The target is Exoenzyme S synthesis protein C from Vibrionaceae.

Target sequence: MSARQMVDEVLLTYSHQIGLSGLKLVDNQLGLAFDDSLRVHFIFHPESETLQLEAEIVDLKVMNSDLYRSFLAFNYHWDEYQLFFSLDNHRNKLCLNRLLNAEQLDYELFESALAELLTQSESWESLLSAQISADIAPFGSHSSTIRV

Starting nanobody, numbered sequentially along the chain: EVQLVESGGGLVQPGGSLRLSCAASGRTDLINFMAWYRQAPGKGRELVAGIIVGDITTYADSVKGRFTISRDNAKNTLYLQMNSLRPEDTAVYYCAAKLKRDKDNFYVNSKPKDYWGQGTLVTVSS

All the structures and binding effects described here are computed predictions, not measurements.

If the edits glycine 54 to serine and arginine 101 to threonine go ahead, the starting nanobody, our template, is predicted to remain by far the better binder. Its Gly54 in CDR2 only grazes target Tyr81, but Arg101 in CDR3 forms salt bridges with target Asp35 and Glu122. Threonine has neither the charge nor the reach for those bridges. That is a plausible cause, though the edits come together and the new complex cannot be modelled reliably.

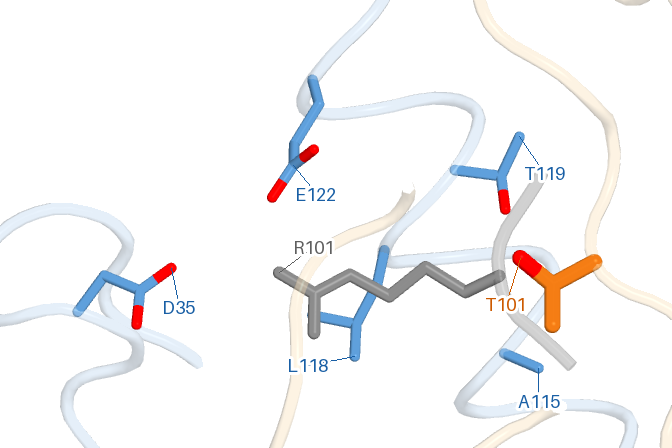
Arginine 101 to threonine near target Asp35 and Glu122, with the old side chain gray, the new one orange and target residues blue. In every panel, a dashed line is a polar contact in that particular model; the text counts only contacts that most of the models share.

It seems that threonine 58 to tyrosine with lysine 100 to tyrosine is very unfavorable to predicted binding. In the template, Thr58 in CDR2 rests against target Leu127, and Lys100 in CDR3 against target Thr119. Aromatic rings may be too bulky beside this helix, but there is no dependable structure to confirm it.

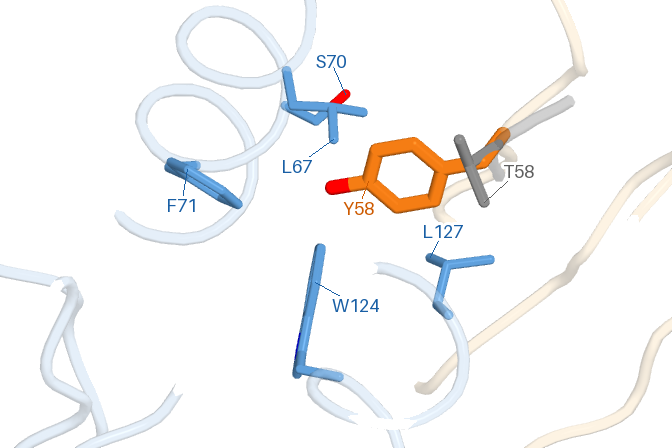
Threonine 58 to tyrosine, with target Leu67, Trp124 and Leu127.

Introduce isoleucine 52 to valine and isoleucine 56 to leucine, and you get a decline in predicted binding. Both CDR2 isoleucines lie against target Trp124, with Ile52 also meeting Ser123 and Leu127, and Ile56 meeting Phe74. The new contacts are uncertain, but both replacements are still hydrophobic, which suggests that side chain shape matters on this patch.

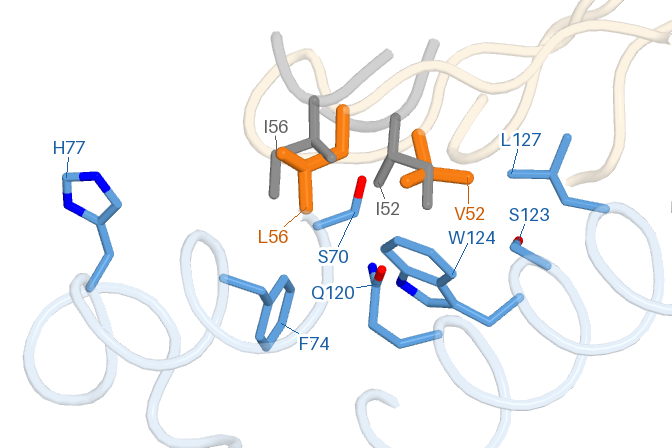
Isoleucine 52 to valine and isoleucine 56 to leucine, with target Phe74, Trp124 and Leu127.

Binding is modelled for aspartate 114 to isoleucine plus tyrosine 115 to methionine, and the pair hurts it. Neither CDR3 residue has a lasting contact with the target in the template, and the edited design cannot be placed with confidence, so contacts do not explain the loss.

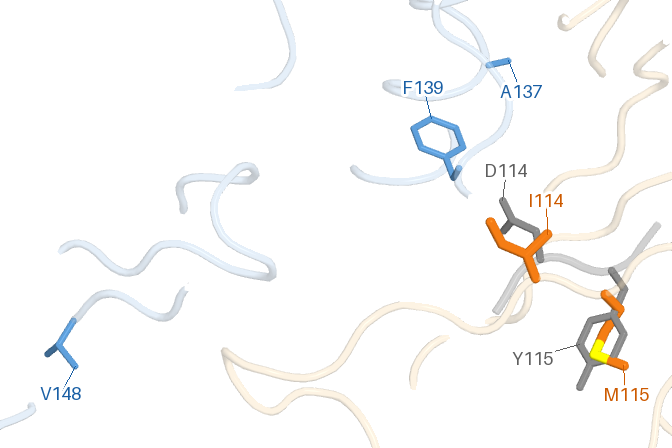
Aspartate 114 to isoleucine and tyrosine 115 to methionine, with target Ala137, Phe139 and Val148.

Threonine 58 to glycine is expected to improve binding greatly. Where threonine pressed on target Leu127, glycine hardly reaches it. The nanobody shifts, and its Lys98 loses contact with target Glu122. Removing the side chain may let the nanobody settle better against the helix, or glycine's flexibility may relax the backbone. This design becomes the template.

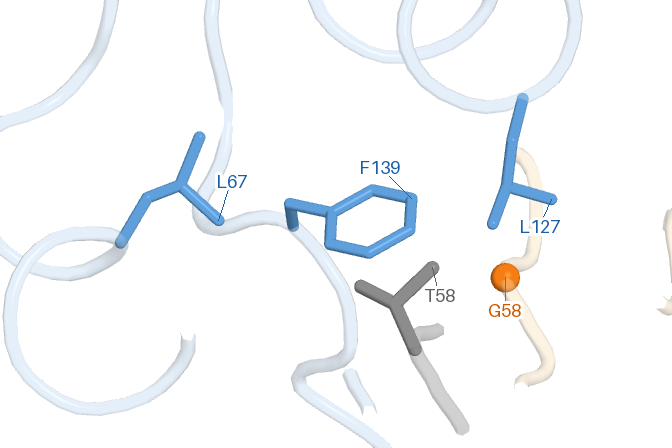
Threonine 58 to glycine, with target Leu67, Leu127 and Phe139.

If tyrosine 107 to glycine and valine 108 to isoleucine go ahead, the template is predicted to be outperformed. In CDR3, Tyr107 lay against target Gln17 and Ile18, whereas glycine only brushes the surface. Ile108 keeps valine's backbone hydrogen bond to target Asp35 and adds packing against Leu20 and Phe34, while binder Phe106 gains contact with the target's own Tyr107. The larger isoleucine may fill a hydrophobic patch better, although either edit could be responsible. Both are carried into the template.

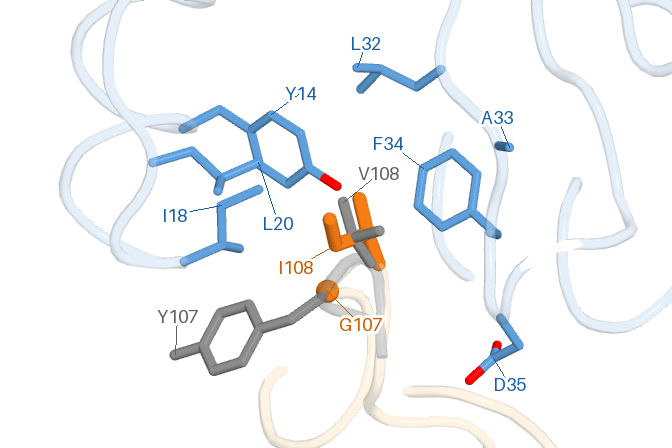
Valine 108 to isoleucine and tyrosine 107 to glycine, with target Ile18, Leu20, Phe34 and Asp35.

Placed in this template, glycine 54 to leucine seems inconsequential for predicted binding. Glycine only skimmed target Tyr81, while leucine sits against Phe74, His77 and Tyr81, and binder Val53 gains packing on target Tyr81 and Gln120. The added contacts bring no clear benefit, so Gly54 stays.

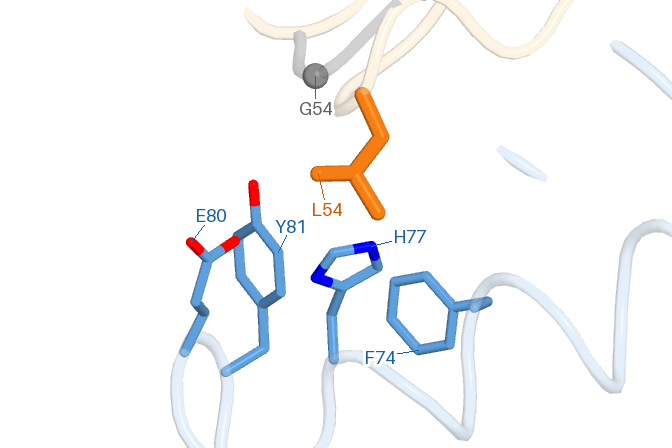
Glycine 54 to leucine, with target Phe74, His77 and Tyr81.

Introduce asparagine 109 to histidine and you get no real shift in computed binding. This CDR3 residue is in glancing contact with target Asp35 before, and with Asp35 and Asp36 after. Neither side chain appears to engage the acidic loop much, and the template is unchanged.

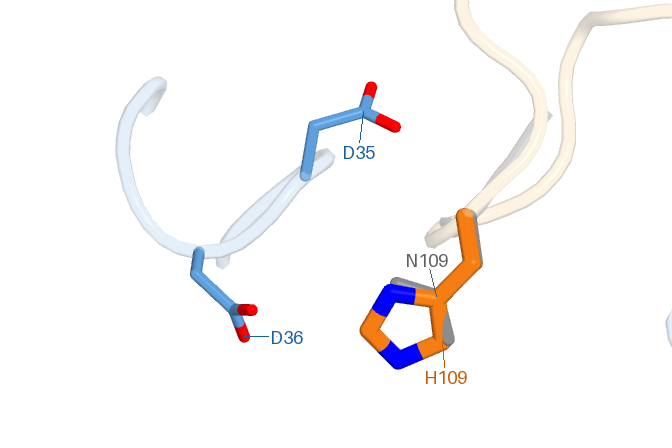
Asparagine 109 to histidine, with target Asp35 and Asp36.

Binding is computed for lysine 103 to arginine with isoleucine 108 to serine, which together weaken it. In CDR3, Arg103 keeps lysine's contact with target Glu111 and adds a salt bridge. Ser108, however, gives up target Leu20, Phe34 and the backbone bond to Asp35, meeting Val148 instead. Binder Phe106 and Lys111 lose hydrogen bonds too. Putting a small polar residue in place of a hydrophobic one probably costs more than the new bridge returns.

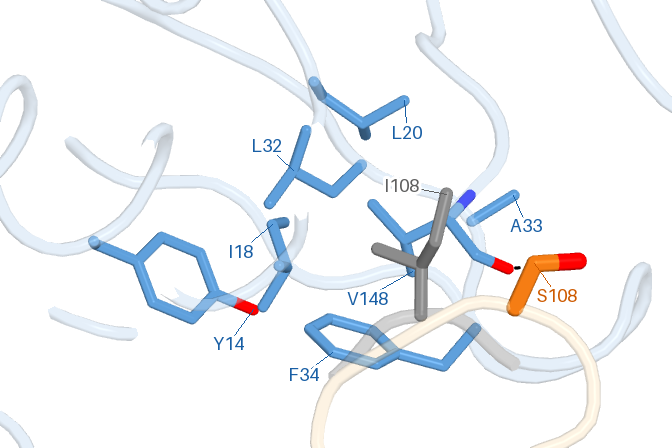
Isoleucine 108 to serine, with target Leu20, Phe34 and Val148.

Glycine 58 to tyrosine with serine 110 to alanine is expected to weaken binding sharply. Unlike glycine, tyrosine packs against target Leu67, Leu127 and Gln131, hydrogen bonding to the last. But the nanobody moves, and position 110 in CDR3 loses its backbone hydrogen bond to target Asp35. The ring may push the binder out of its preferred seat, though the alanine could also contribute.

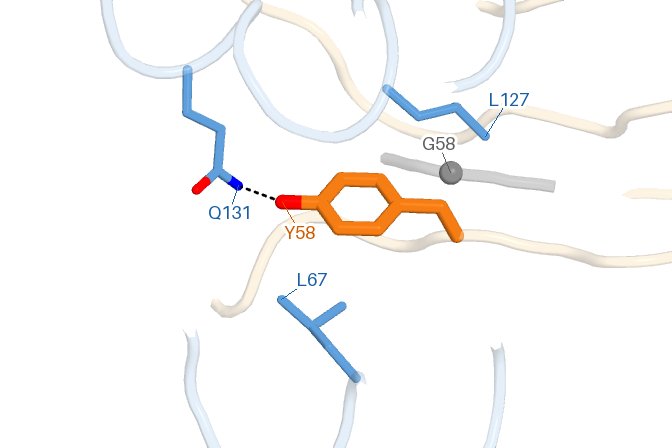
Glycine 58 to tyrosine, with target Leu67, Leu127 and Gln131.

If glycine 58 to alanine goes ahead alone, the template is predicted to stay the better binder. The added methyl group turns a faint touch on target Leu127 into real packing, as threonine had. Even the smallest addition appears unwelcome here, whether through crowding or lost backbone freedom.

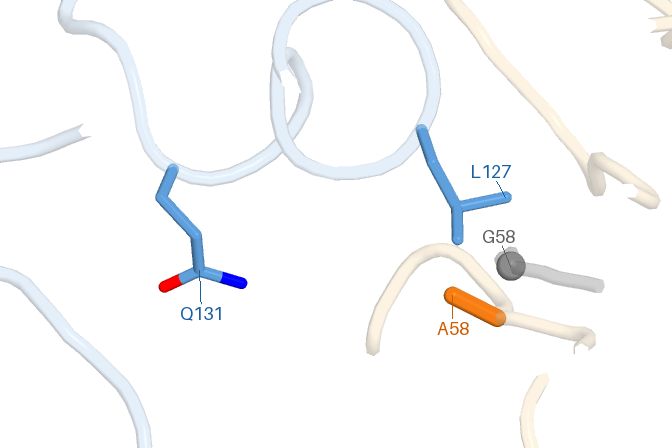
Glycine 58 to alanine, with target Leu127 and Gln131.

It seems that asparagine 32 to serine with tyrosine 59 to tryptophan makes little difference to modelled binding. In CDR1, the shorter serine loses asparagine's hydrogen bonds to target Gln120 and Ser123. In CDR2, Tyr59 scarcely met target Gln131, while tryptophan lies on Ser133 and Val148 in a shifted complex. A loss and a gain may cancel, or neither may matter much. Neither edit is kept.

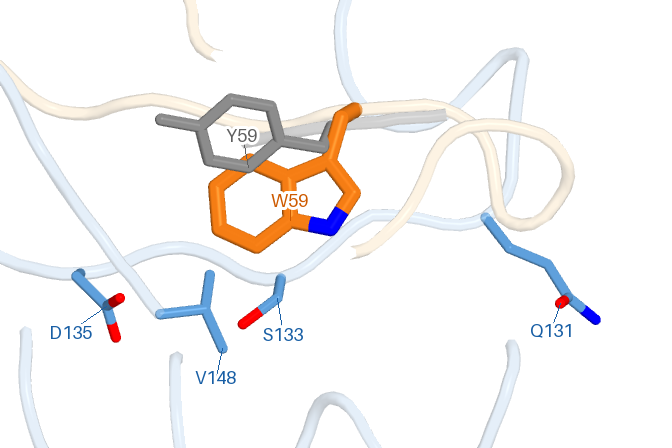
Tyrosine 59 to tryptophan, with target Gln131, Ser133 and Val148.

Introduce arginine 101 to leucine and you get a steep drop in predicted binding. Leucine preserves the packing on target Ala115 and Leu118 and the backbone hydrogen bond to Thr119, but cannot form the salt bridges to Asp35 and Glu122. The nanobody shifts, and other CDR3 contacts rearrange. With only one edit involved, this points to arginine's charged tip as the valuable part.

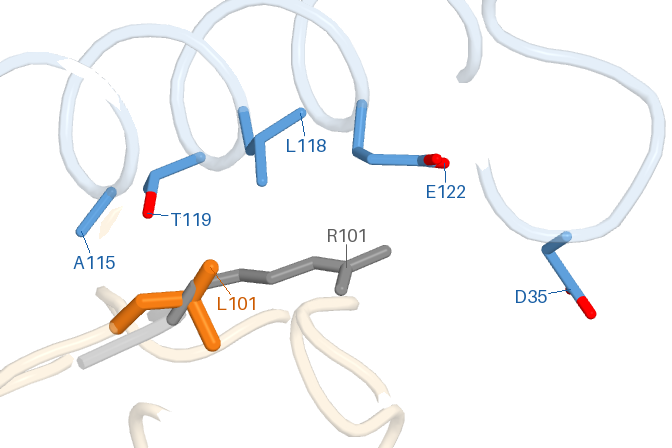
Arginine 101 to leucine, with target Asp35, Ala115, Leu118 and Glu122.

Binding is modelled for phenylalanine 33 to tyrosine with glycine 58 to alanine, and the combination hurts it. Either ring in CDR1 covers target Ser123, Ser126 and Leu127, while Ala58 again presses on Leu127. Since alanine was unfavorable alone, it may account for the loss without any harm from the new hydroxyl.

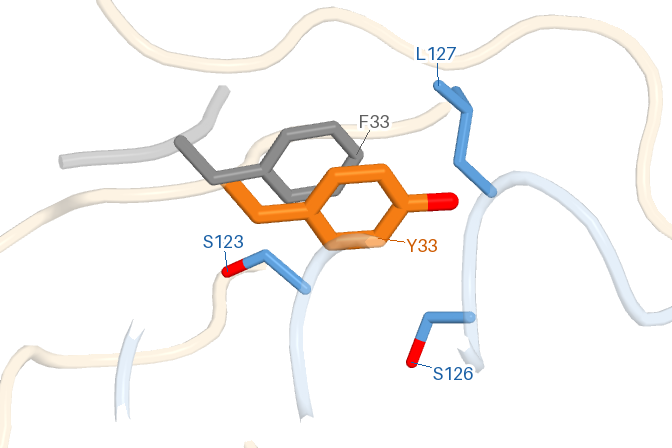
Phenylalanine 33 to tyrosine, with target Ser123, Ser126 and Leu127.

Phenylalanine 106 to aspartate is expected to leave binding about as it is. This CDR3 phenylalanine nestles against target Tyr14, Tyr107, Glu111 and Leu114, whereas aspartate finds no stable partner. The binder shifts, and its Ile108 moves from target Leu20 and Phe34 to Glu111, Leu114 and Ala115, perhaps standing in for the missing ring. The template keeps Phe106.

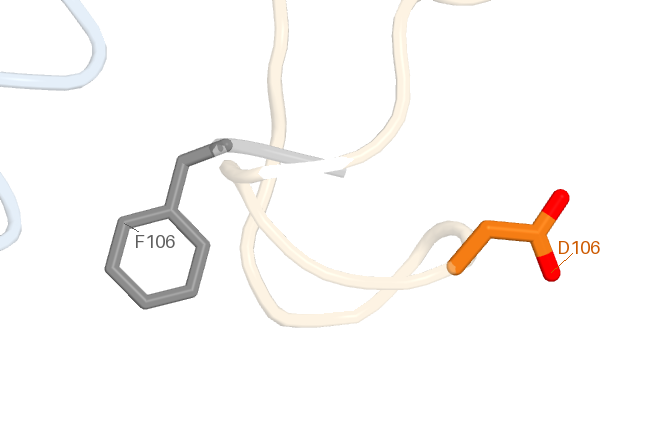
Phenylalanine 106 to aspartate, with the old binder laid onto the new pose and no target residue near enough to draw.

The best design overall carries threonine 58 to glycine, tyrosine 107 to glycine and valine 108 to isoleucine. Its interface is modelled with confidence, and it is predicted to bind far better than the starting nanobody.

Final sequence: EVQLVESGGGLVQPGGSLRLSCAASGRTDLINFMAWYRQAPGKGRELVAGIIVGDITGYADSVKGRFTISRDNAKNTLYLQMNSLRPEDTAVYYCAAKLKRDKDNFGINSKPKDYWGQGTLVTVSS

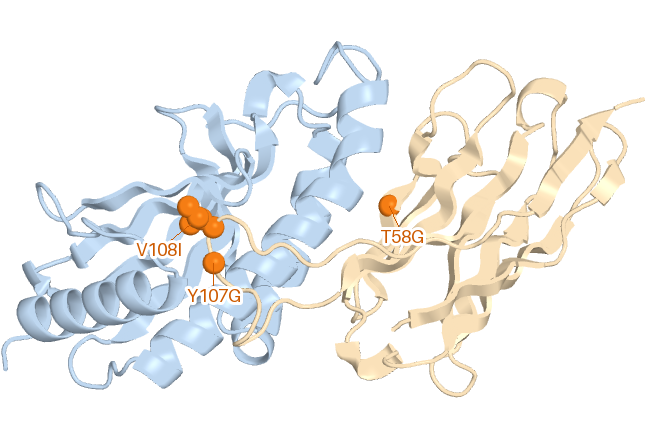
The whole final complex, with the target pale blue, the binder pale orange and the side chains that differ from the start as orange spheres.

For this target, the predictions favor a binder with arginine at 101, bridging target Asp35 and Glu122, and glycine at 58, beside target Leu127. They also favor a hydrophobic side chain at 108, best seen as isoleucine alongside Gly107, covering target Leu20 and Phe34 while the CDR3 backbone bonds to Asp35. Binder Ile52 and Ile56, with an aromatic ring at 33, cover the helical surface around target Phe74, Trp124 and Leu127.

Binder positions 54, 106 and 109 tolerate the single edits tried, as do 32 and 59 when edited together. The predictions argue most directly against removing the charge at 101 or adding a side chain at 58. On the weaker evidence of paired edits, they also discourage a small polar residue at 108, reshaping the CDR2 isoleucines, and replacing Asp114 and Tyr115. Extra contacts alone are a poor guide to what the predictions favor.